# A nanobody interface with the ferric uptake regulation protein

The target is the ferric uptake regulation protein from Eubacteriales, a member of a family of metal-sensing bacterial transcription regulators. The site runs from its N-terminal helix, across the end of a later helix and the adjoining strand, to loops in the middle and C-terminal part of the chain. The binder is a 122-residue nanobody that approaches with all three complementarity-determining regions (CDRs).

Target sequence: MPKYAEEILAAVTELQQHPTAEQVFLEMKREHPSIALGTVYKHLNGLAEEGLLLRITEQGSPDRYDRTERHDHLICSRCGKIADVHLPDIQSRIEHALGREILSYDLKIRYICPDCRKQEENNAEGGTQ

Starting nanobody: QVQLQESGGGLVQAGGSLRLSCAASGSIFRFLNMGWYRQAPGKEREFVATISGSGVTRYADSVKGRFTISRDNAKNTVYLQMNSLKPEDTAVYYCAVERGYIRGNPNYVRYWGQGTQVTVSS

Backbone model:
Amino acid sequence: MPKYAEEILAAVTELQQHPTAEQVFLEMKREHPSIALGTVYKHLNGLAEEGLLLRITEQGSPDRYDRTERHDHLICSRCGKIADVHLPDIQSRIEHALGREILSYDLKIRYICPDCRKQEENNAEGGTQ
Amino acid sequence: QVQLQESGGGLVQAGGSLRLSCAASGSIFRFLNMGWYRQAPGKEREFVATISGSGVTRYADSVKGRFTISRDNAKNTVYLQMNSLKPEDTAVYYCAVERGYIRGNPNYVRYWGQGTQVTVSS
Repeated sequence: MPKYAEEILAAVTELQQHPTAEQVFLEMKREHPSIALGTVYKHLNGLAEEGLLLRITEQGSPDRYDRTERHDHLICSRCGKIADVHLPDIQSRIEHALGREILSYDLKIRYICPDCRKQEENNAEGGTQ
Repeated sequence: QVQLQESGGGLVQAGGSLRLSCAASGSIFRFLNMGWYRQAPGKEREFVATISGSGVTRYADSVKGRFTISRDNAKNTVYLQMNSLKPEDTAVYYCAVERGYIRGNPNYVRYWGQGTQVTVSS
């Protein structure tokens, strides 16, 4: 196996923060002080190309990496922050509604995250002063 | 690169049972989404069962209740227990590593095993 592959998979899977390559690199440096960022990129992109990680691309933002275990994402329309959600029985509900088996689905949920909602509330209140 | 080797196929009478095994190489098995597919003569390869890295299972309707997929991460092995076998279960059975999220679609498989023949006689 490639050196570091297991540790990189563990870092992406267990952090559940949808890390960028730089974030994975900083984590890897804790155990491997001399590791190069290019080495981490090579491993991340190789694993993503093999389908053992997911690469999440947003225009104007660094790529993020995620585990291949099914879970759904909330994406804040204001700040772009991604939060994981567990929505139970979605595949079963889709199959029931359709009356047939499905192979897969993709779900992207956009909302305004609590931090951005609080910012909007503060700006409205500050505007009255 | 992940290498896959199936075993446990053979000839069995209708109503009988077989257990297929698939050994995977390497240290990353616990992160892999695994599946079993099958191909009967003259037909396209079709989904049978999948199991995620965390153990979540899914089955084709034609085998639900009769087949059970499981995994043993300490042995780098995935299993398919096949009970109440029918002649229409006759096929070459392939172990697979899924690409990305589990889709149960052979076009999204990353690595295939070589296959093991299962023949169910009436």

Residues are numbered sequentially along each chain, without an antibody numbering scheme. All structures and binding effects described here come from computational prediction, not from experiment. Each variant is built on the incumbent, the best design so far, and compared with it. Edits always refer to the nanobody.

## The N-terminal helix and the central loop

Ser27Asp is predicted to be favorable for binding. In CDR1, serine only grazes the target's Glu6, whereas aspartate rests against it. Since both side chains are now acidic, the closer contact is not a convincing explanation for the gain. The variant becomes the incumbent.

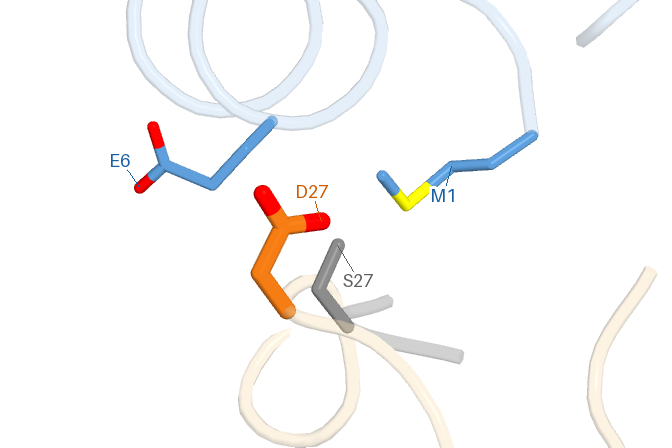
Ser27Asp beside target Met1 and Glu6, with the old side chain gray, the new one orange and target residues blue. These views use one predicted model apiece and draw its polar contacts as dashes; only those that persist from model to model count as bonds in the text.

With Tyr101Lys/Tyr108Phe, both in CDR3, modelled binding rises. Lys101 keeps the tyrosine's contact with target Leu54 and Thr68, gives up Glu69 and Arg70, and forms a salt bridge with Asp106. Phe108 lies against target Leu103, as its predecessor does. Elsewhere, the binder's Arg103 gains a hydrogen bond to the target's Thr68 backbone, while its Asn33 and Arg99 lose bonds to the target backbone. The new charge pair may help, but the edits cannot be credited separately. Both are carried forward.

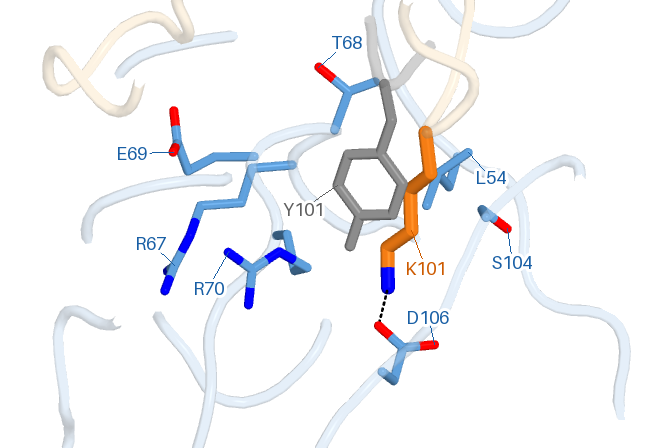
Tyr101Lys among target Leu54, Thr68, Glu69, Arg70 and Asp106.

The model estimates that Arg30Asp greatly diminishes binding. Arg30 in CDR1 forms a salt bridge with target Glu6, and with aspartate in its place the nanobody has no reliable placement on the target. The likely cause is the loss of that charge pair, perhaps compounded by repulsion between the acids. Arg30 stays.

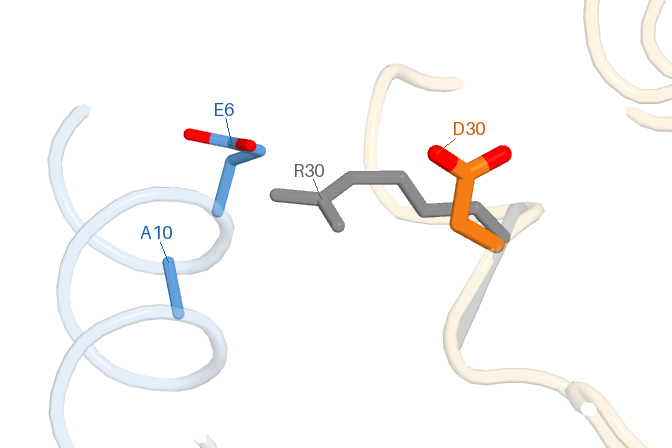
Arg30Asp near target Glu6 and Ala10, with the variant overlaid on the earlier design's pose.

## Where CDR2 and CDR3 meet the target

The binder bearing Gly53Asp/Lys101Arg/Arg103Ile is expected to engage the target far less tightly than the incumbent does. In CDR2, Gly53 hardly reaches target Glu69; Asp53 pairs with Arg67 but brings its negative charge close to that glutamate. Arg101 trades the salt bridge with target Asp106 for one with Asp66 and bonds to the backbone of Arg67 and His71, but sits near the positive Arg70. Ile103 bonds to target Gln91 through its backbone and lacks the arginine's bond to Thr68. The binder's Ser54 also loses its backbone bond to target Glu69. Like-charge neighbors and lost hydrogen bonds plausibly outweigh the new pairs, and none of the edits is kept.

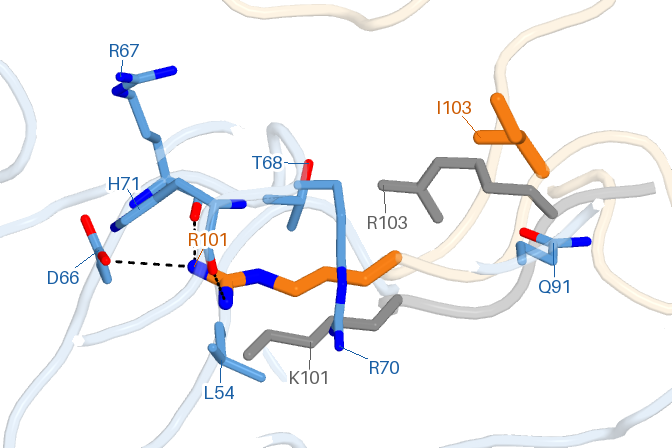
Lys101Arg and Arg103Ile with target Asp66, Arg67, Thr68, Arg70, His71 and Gln91.

Arg58Lys/Lys101Leu/Arg110Ala is favorable in the prediction. Lys58 in CDR2 preserves the salt bridge with target Asp89 and hydrogen-bonds to Ser92 instead of Gln91. Leu101 gives up the Asp106 salt bridge but covers target Leu54, Thr68, Glu69 and Arg70, as the original tyrosine does. Ala110 in CDR3 only skims target Glu50 and Leu52, where arginine presses on Glu50. The binder's Asn33 regains its bond to the target's Thr68 backbone, and its Arg99 bonds to the backbone of Glu49 and Glu50. A nonpolar side chain at 101 may suit the carbon-rich parts of its neighbors, although its share of the gain is not isolated. This variant is the new incumbent.

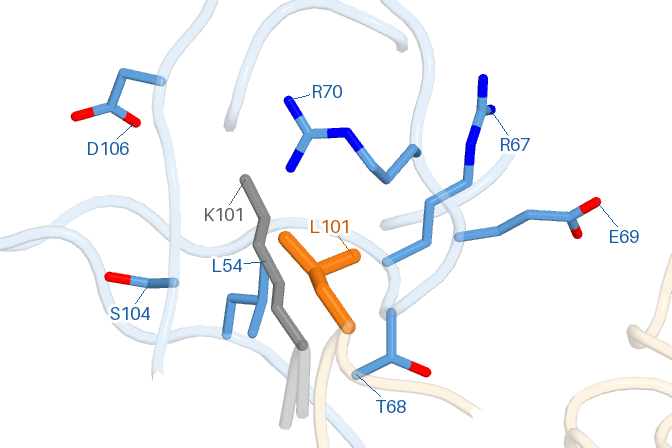
Lys101Leu with target Leu54, Thr68, Glu69, Arg70 and Asp106.

With Gly53Asn/Gly100Pro/Tyr111His, computed binding drops steeply. In the incumbent, Gly53 lies at the fringe of target Glu69, Gly100 makes a backbone-to-backbone hydrogen bond with target Gly51, and Tyr111 bonds to target Glu50. The variant settles into no dependable arrangement. Proline restricts the backbone and has no amide hydrogen, which could disrupt the pairing with Gly51, but the other edits may also contribute. All are set aside.

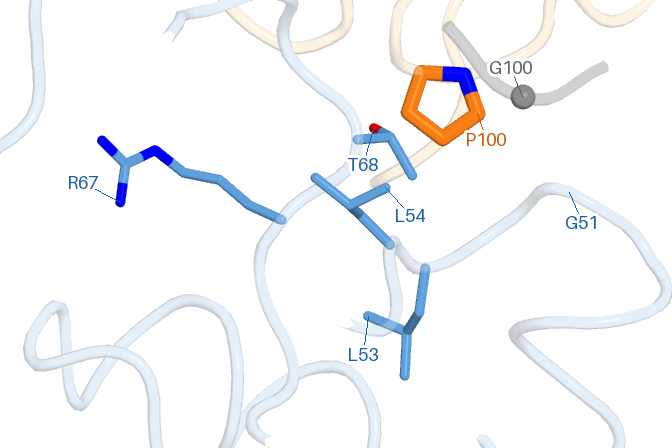
Gly100Pro beside target Gly51, Leu53, Leu54 and Thr68.

By the model's estimate, Tyr111Leu alone sharply diminishes binding. Leucine at this end of CDR3 cannot replace the tyrosine's hydrogen bond to target Glu50 and makes no persistent contact. Distant packing also disappears, including that of binder Phe31 on target Glu6 and binder Lys58 on target Asp89. This suggests that Tyr111 helps seat the whole nanobody, and it is retained.

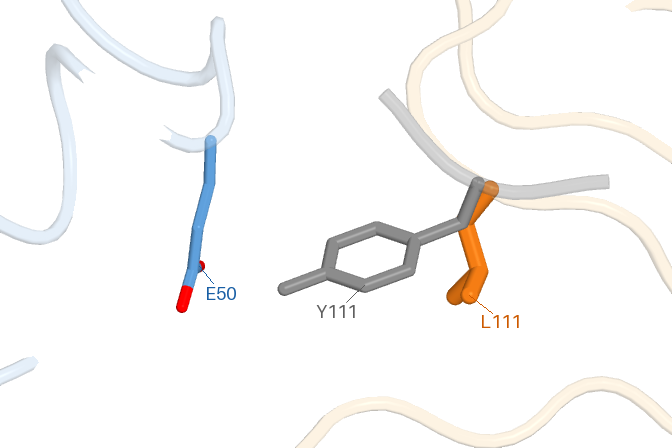
Tyr111Leu opposite target Glu50.

## The target's His86 and the helix face

The binder bearing Val56Asp is predicted to engage the target about as tightly as the incumbent does. Valine in CDR2 rests on target His86. Aspartate keeps that contact and adds a hydrogen bond to the histidine, but approaches the negative Glu69. The benefit and the cost may cancel, and the edit is not adopted.

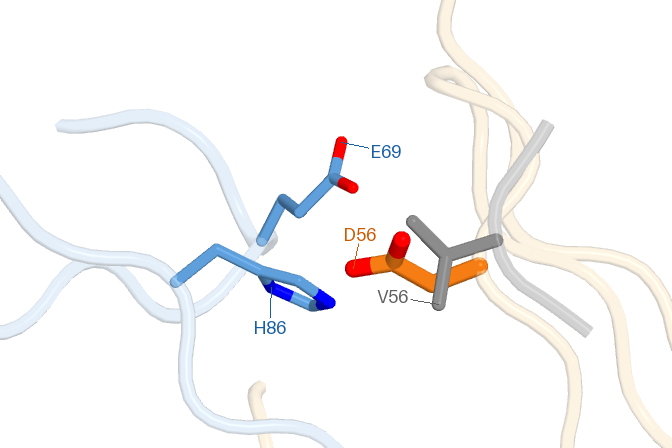
Val56Asp with target Glu69 and His86.

Val56Leu has essentially no effect on predicted binding. The larger side chain leans on target His86 and finds no new partner, so extra hydrophobic bulk appears to offer little here. Valine remains.

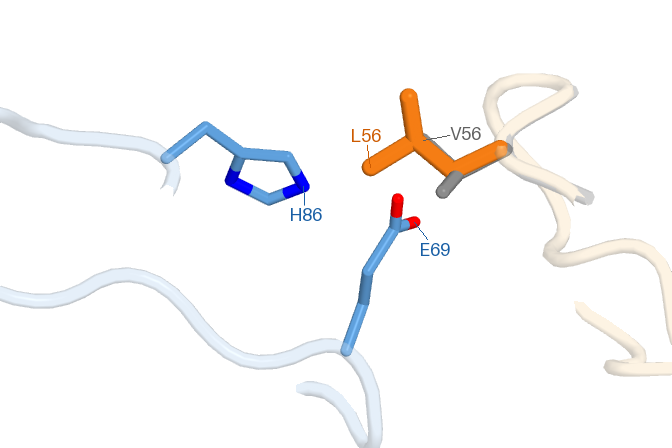
Val56Leu with target Glu69 and His86.

With Phe31Val, binding falls in the model. The CDR1 phenylalanine spreads across Glu6, Leu9 and Ala10 of the target's first helix, while valine reaches only Leu9. A small branched side chain probably covers too little of this face, and Phe31 is kept.

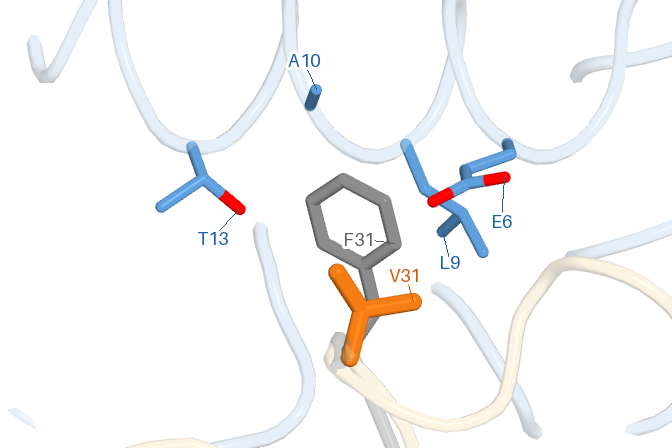
Phe31Val against target Glu6, Leu9, Ala10 and Thr13.

## The CDR3 backbone and the flanking loops

The model estimates that Gly100Ala/Phe108Tyr/Ala110Arg greatly diminishes binding. The incumbent's residues at these positions bond to target Gly51, lie on Leu103 and brush Glu50 and Leu52, respectively, but the variant yields no trustworthy complex. Tyr108 and Arg110 both occur in the starting design, which does dock, so suspicion falls on Ala100 without proof from this combination. The incumbent stands.

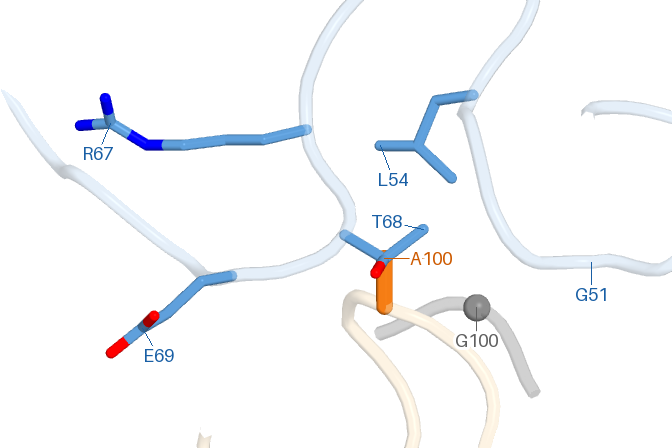
Gly100Ala near target Gly51, Leu54 and Thr68, with the variant superposed on the earlier design's pose.

The binder bearing Arg103Tyr is expected to engage the target less tightly than the incumbent does. Like arginine, tyrosine bonds to the target's Thr68 backbone and, through its own backbone, to Gln91. The contacts therefore do not explain the decline. Losing a positive charge near an acidic stretch of the target is one possibility. Arg103 stays.

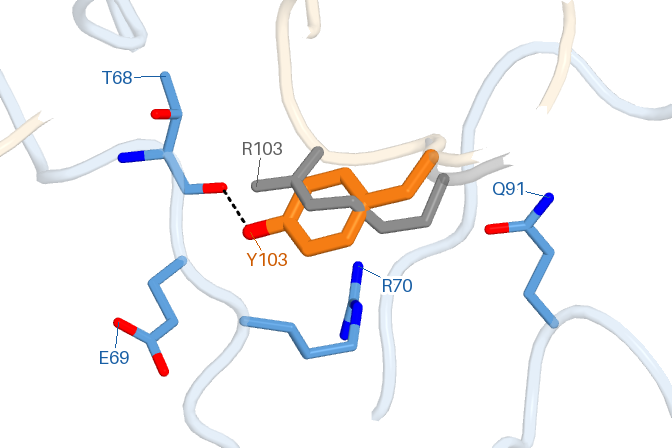
Arg103Tyr with target Thr68, Glu69, Arg70 and Gln91.

Val56Lys/Arg103Lys is computed to be unfavorable. Lys56 keeps the valine's contact with target His86, adds a hydrogen bond to it and forms a salt bridge with Glu69. Lys103 retains the backbone bond to target Gln91 but loses the bond to Thr68. If position 103 is responsible, it may need arginine's combination of charge and hydrogen-bonding reach, since tyrosine and lysine each supply only part of it. Neither edit is carried forward.

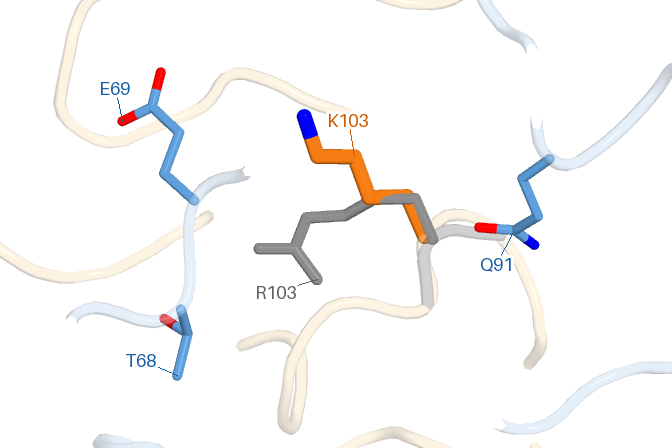
Arg103Lys with target Thr68, Glu69 and Gln91.

With Asp27Glu, modelled binding holds roughly steady. Glutamate makes only glancing contact with target Glu6, much as the original serine does, yet it matches aspartate. The advantage over serine may thus lie in the shared negative charge rather than in packing. Asp27 is retained.

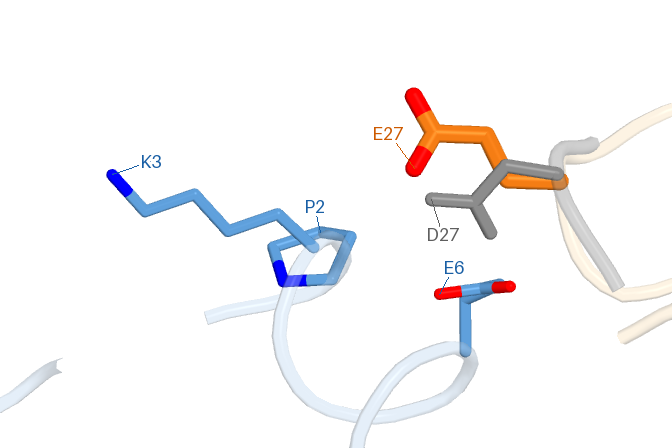
Asp27Glu near target Pro2, Lys3 and Glu6.

The model estimates that Gly100Ala on its own strongly diminishes binding. The backbone bond with target Gly51 survives, and the added methyl group meets Leu54 and Thr68. However, binder Leu101 comes away from target Thr68, and binder Lys58 loses its packing on Asp89 and its bond to Ser92. Even a methyl group seems to displace the surrounding interface, an inference consistent with the earlier alanine and proline variants. Gly100 stays.

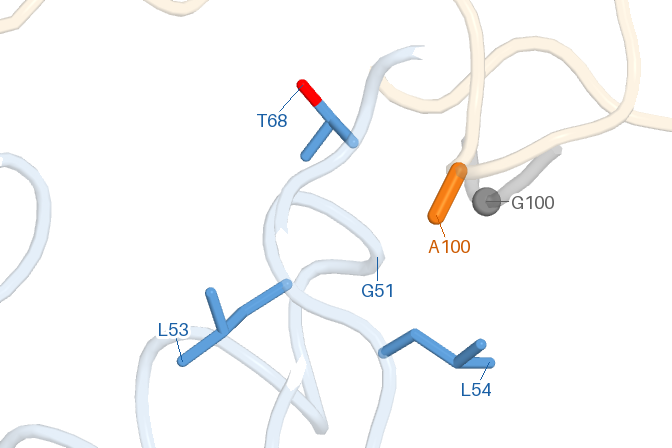
Gly100Ala with target Gly51, Leu53, Leu54 and Thr68.

The binder bearing Arg30Tyr/Ser54Thr/Asn105Arg is predicted to engage the target much less tightly than the incumbent does. The edits touch Arg30's salt bridge with target Glu6, Ser54's hydrogen bonds with target Glu69 and Asn105's bond with target Glu101. No credible docked structure emerges. Removing Arg30 could be sufficient, given the aspartate result, but the other edits are untested alone. The variant is discarded.

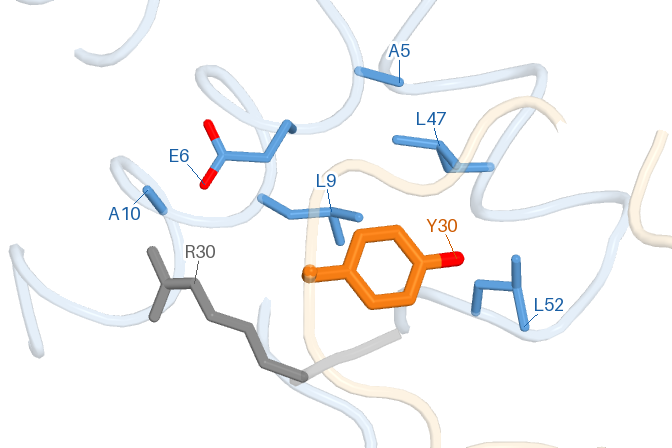
Arg30Tyr near target Ala5, Glu6, Leu9 and Ala10, with the variant overlaid on the earlier design's pose.

## The interface as a whole

The best design carries Ser27Asp/Arg58Lys/Tyr101Leu/Tyr108Phe/Arg110Ala. It is predicted to bind far better than the starting nanobody, and its interface is modelled with confidence.

Final nanobody: QVQLQESGGGLVQAGGSLRLSCAASGDIFRFLNMGWYRQAPGKEREFVATISGSGVTKYADSVKGRFTISRDNAKNTVYLQMNSLKPEDTAVYYCAVERGLIRGNPNFVAYWGQGTQVTVSS

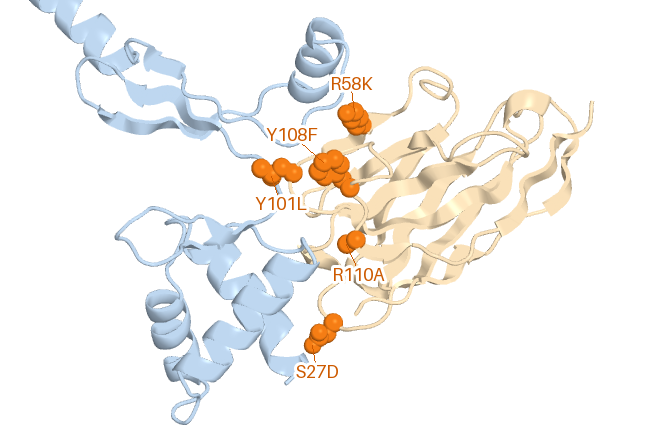
The final complex, with the target pale blue, the nanobody pale orange and side chains that differ from the start shown as orange spheres.

On the target's first helix, the predictions favor a binder with arginine at 30 to pair with Glu6, a broad aromatic ring at 31 and an acidic residue at 27. In CDR3, they favor glycine at 100 against target Gly51, tyrosine at 111 bonding to Glu50, and arginine at 103 reaching the Thr68 backbone. Leu101, Lys58, Phe108 and Ala110 belong to the preferred binder, though each arrives in combination with other edits. Position 56 accepts valine, leucine or aspartate about equally.

The predictions argue against any side chain at binder position 100, an acid at 30, a small residue at 31 and the loss of the hydrogen-bonding ring at 111. New salt bridges do not reliably improve modelled binding, especially when they come with like-charge neighbors or with lost hydrogen bonds to the target's backbone.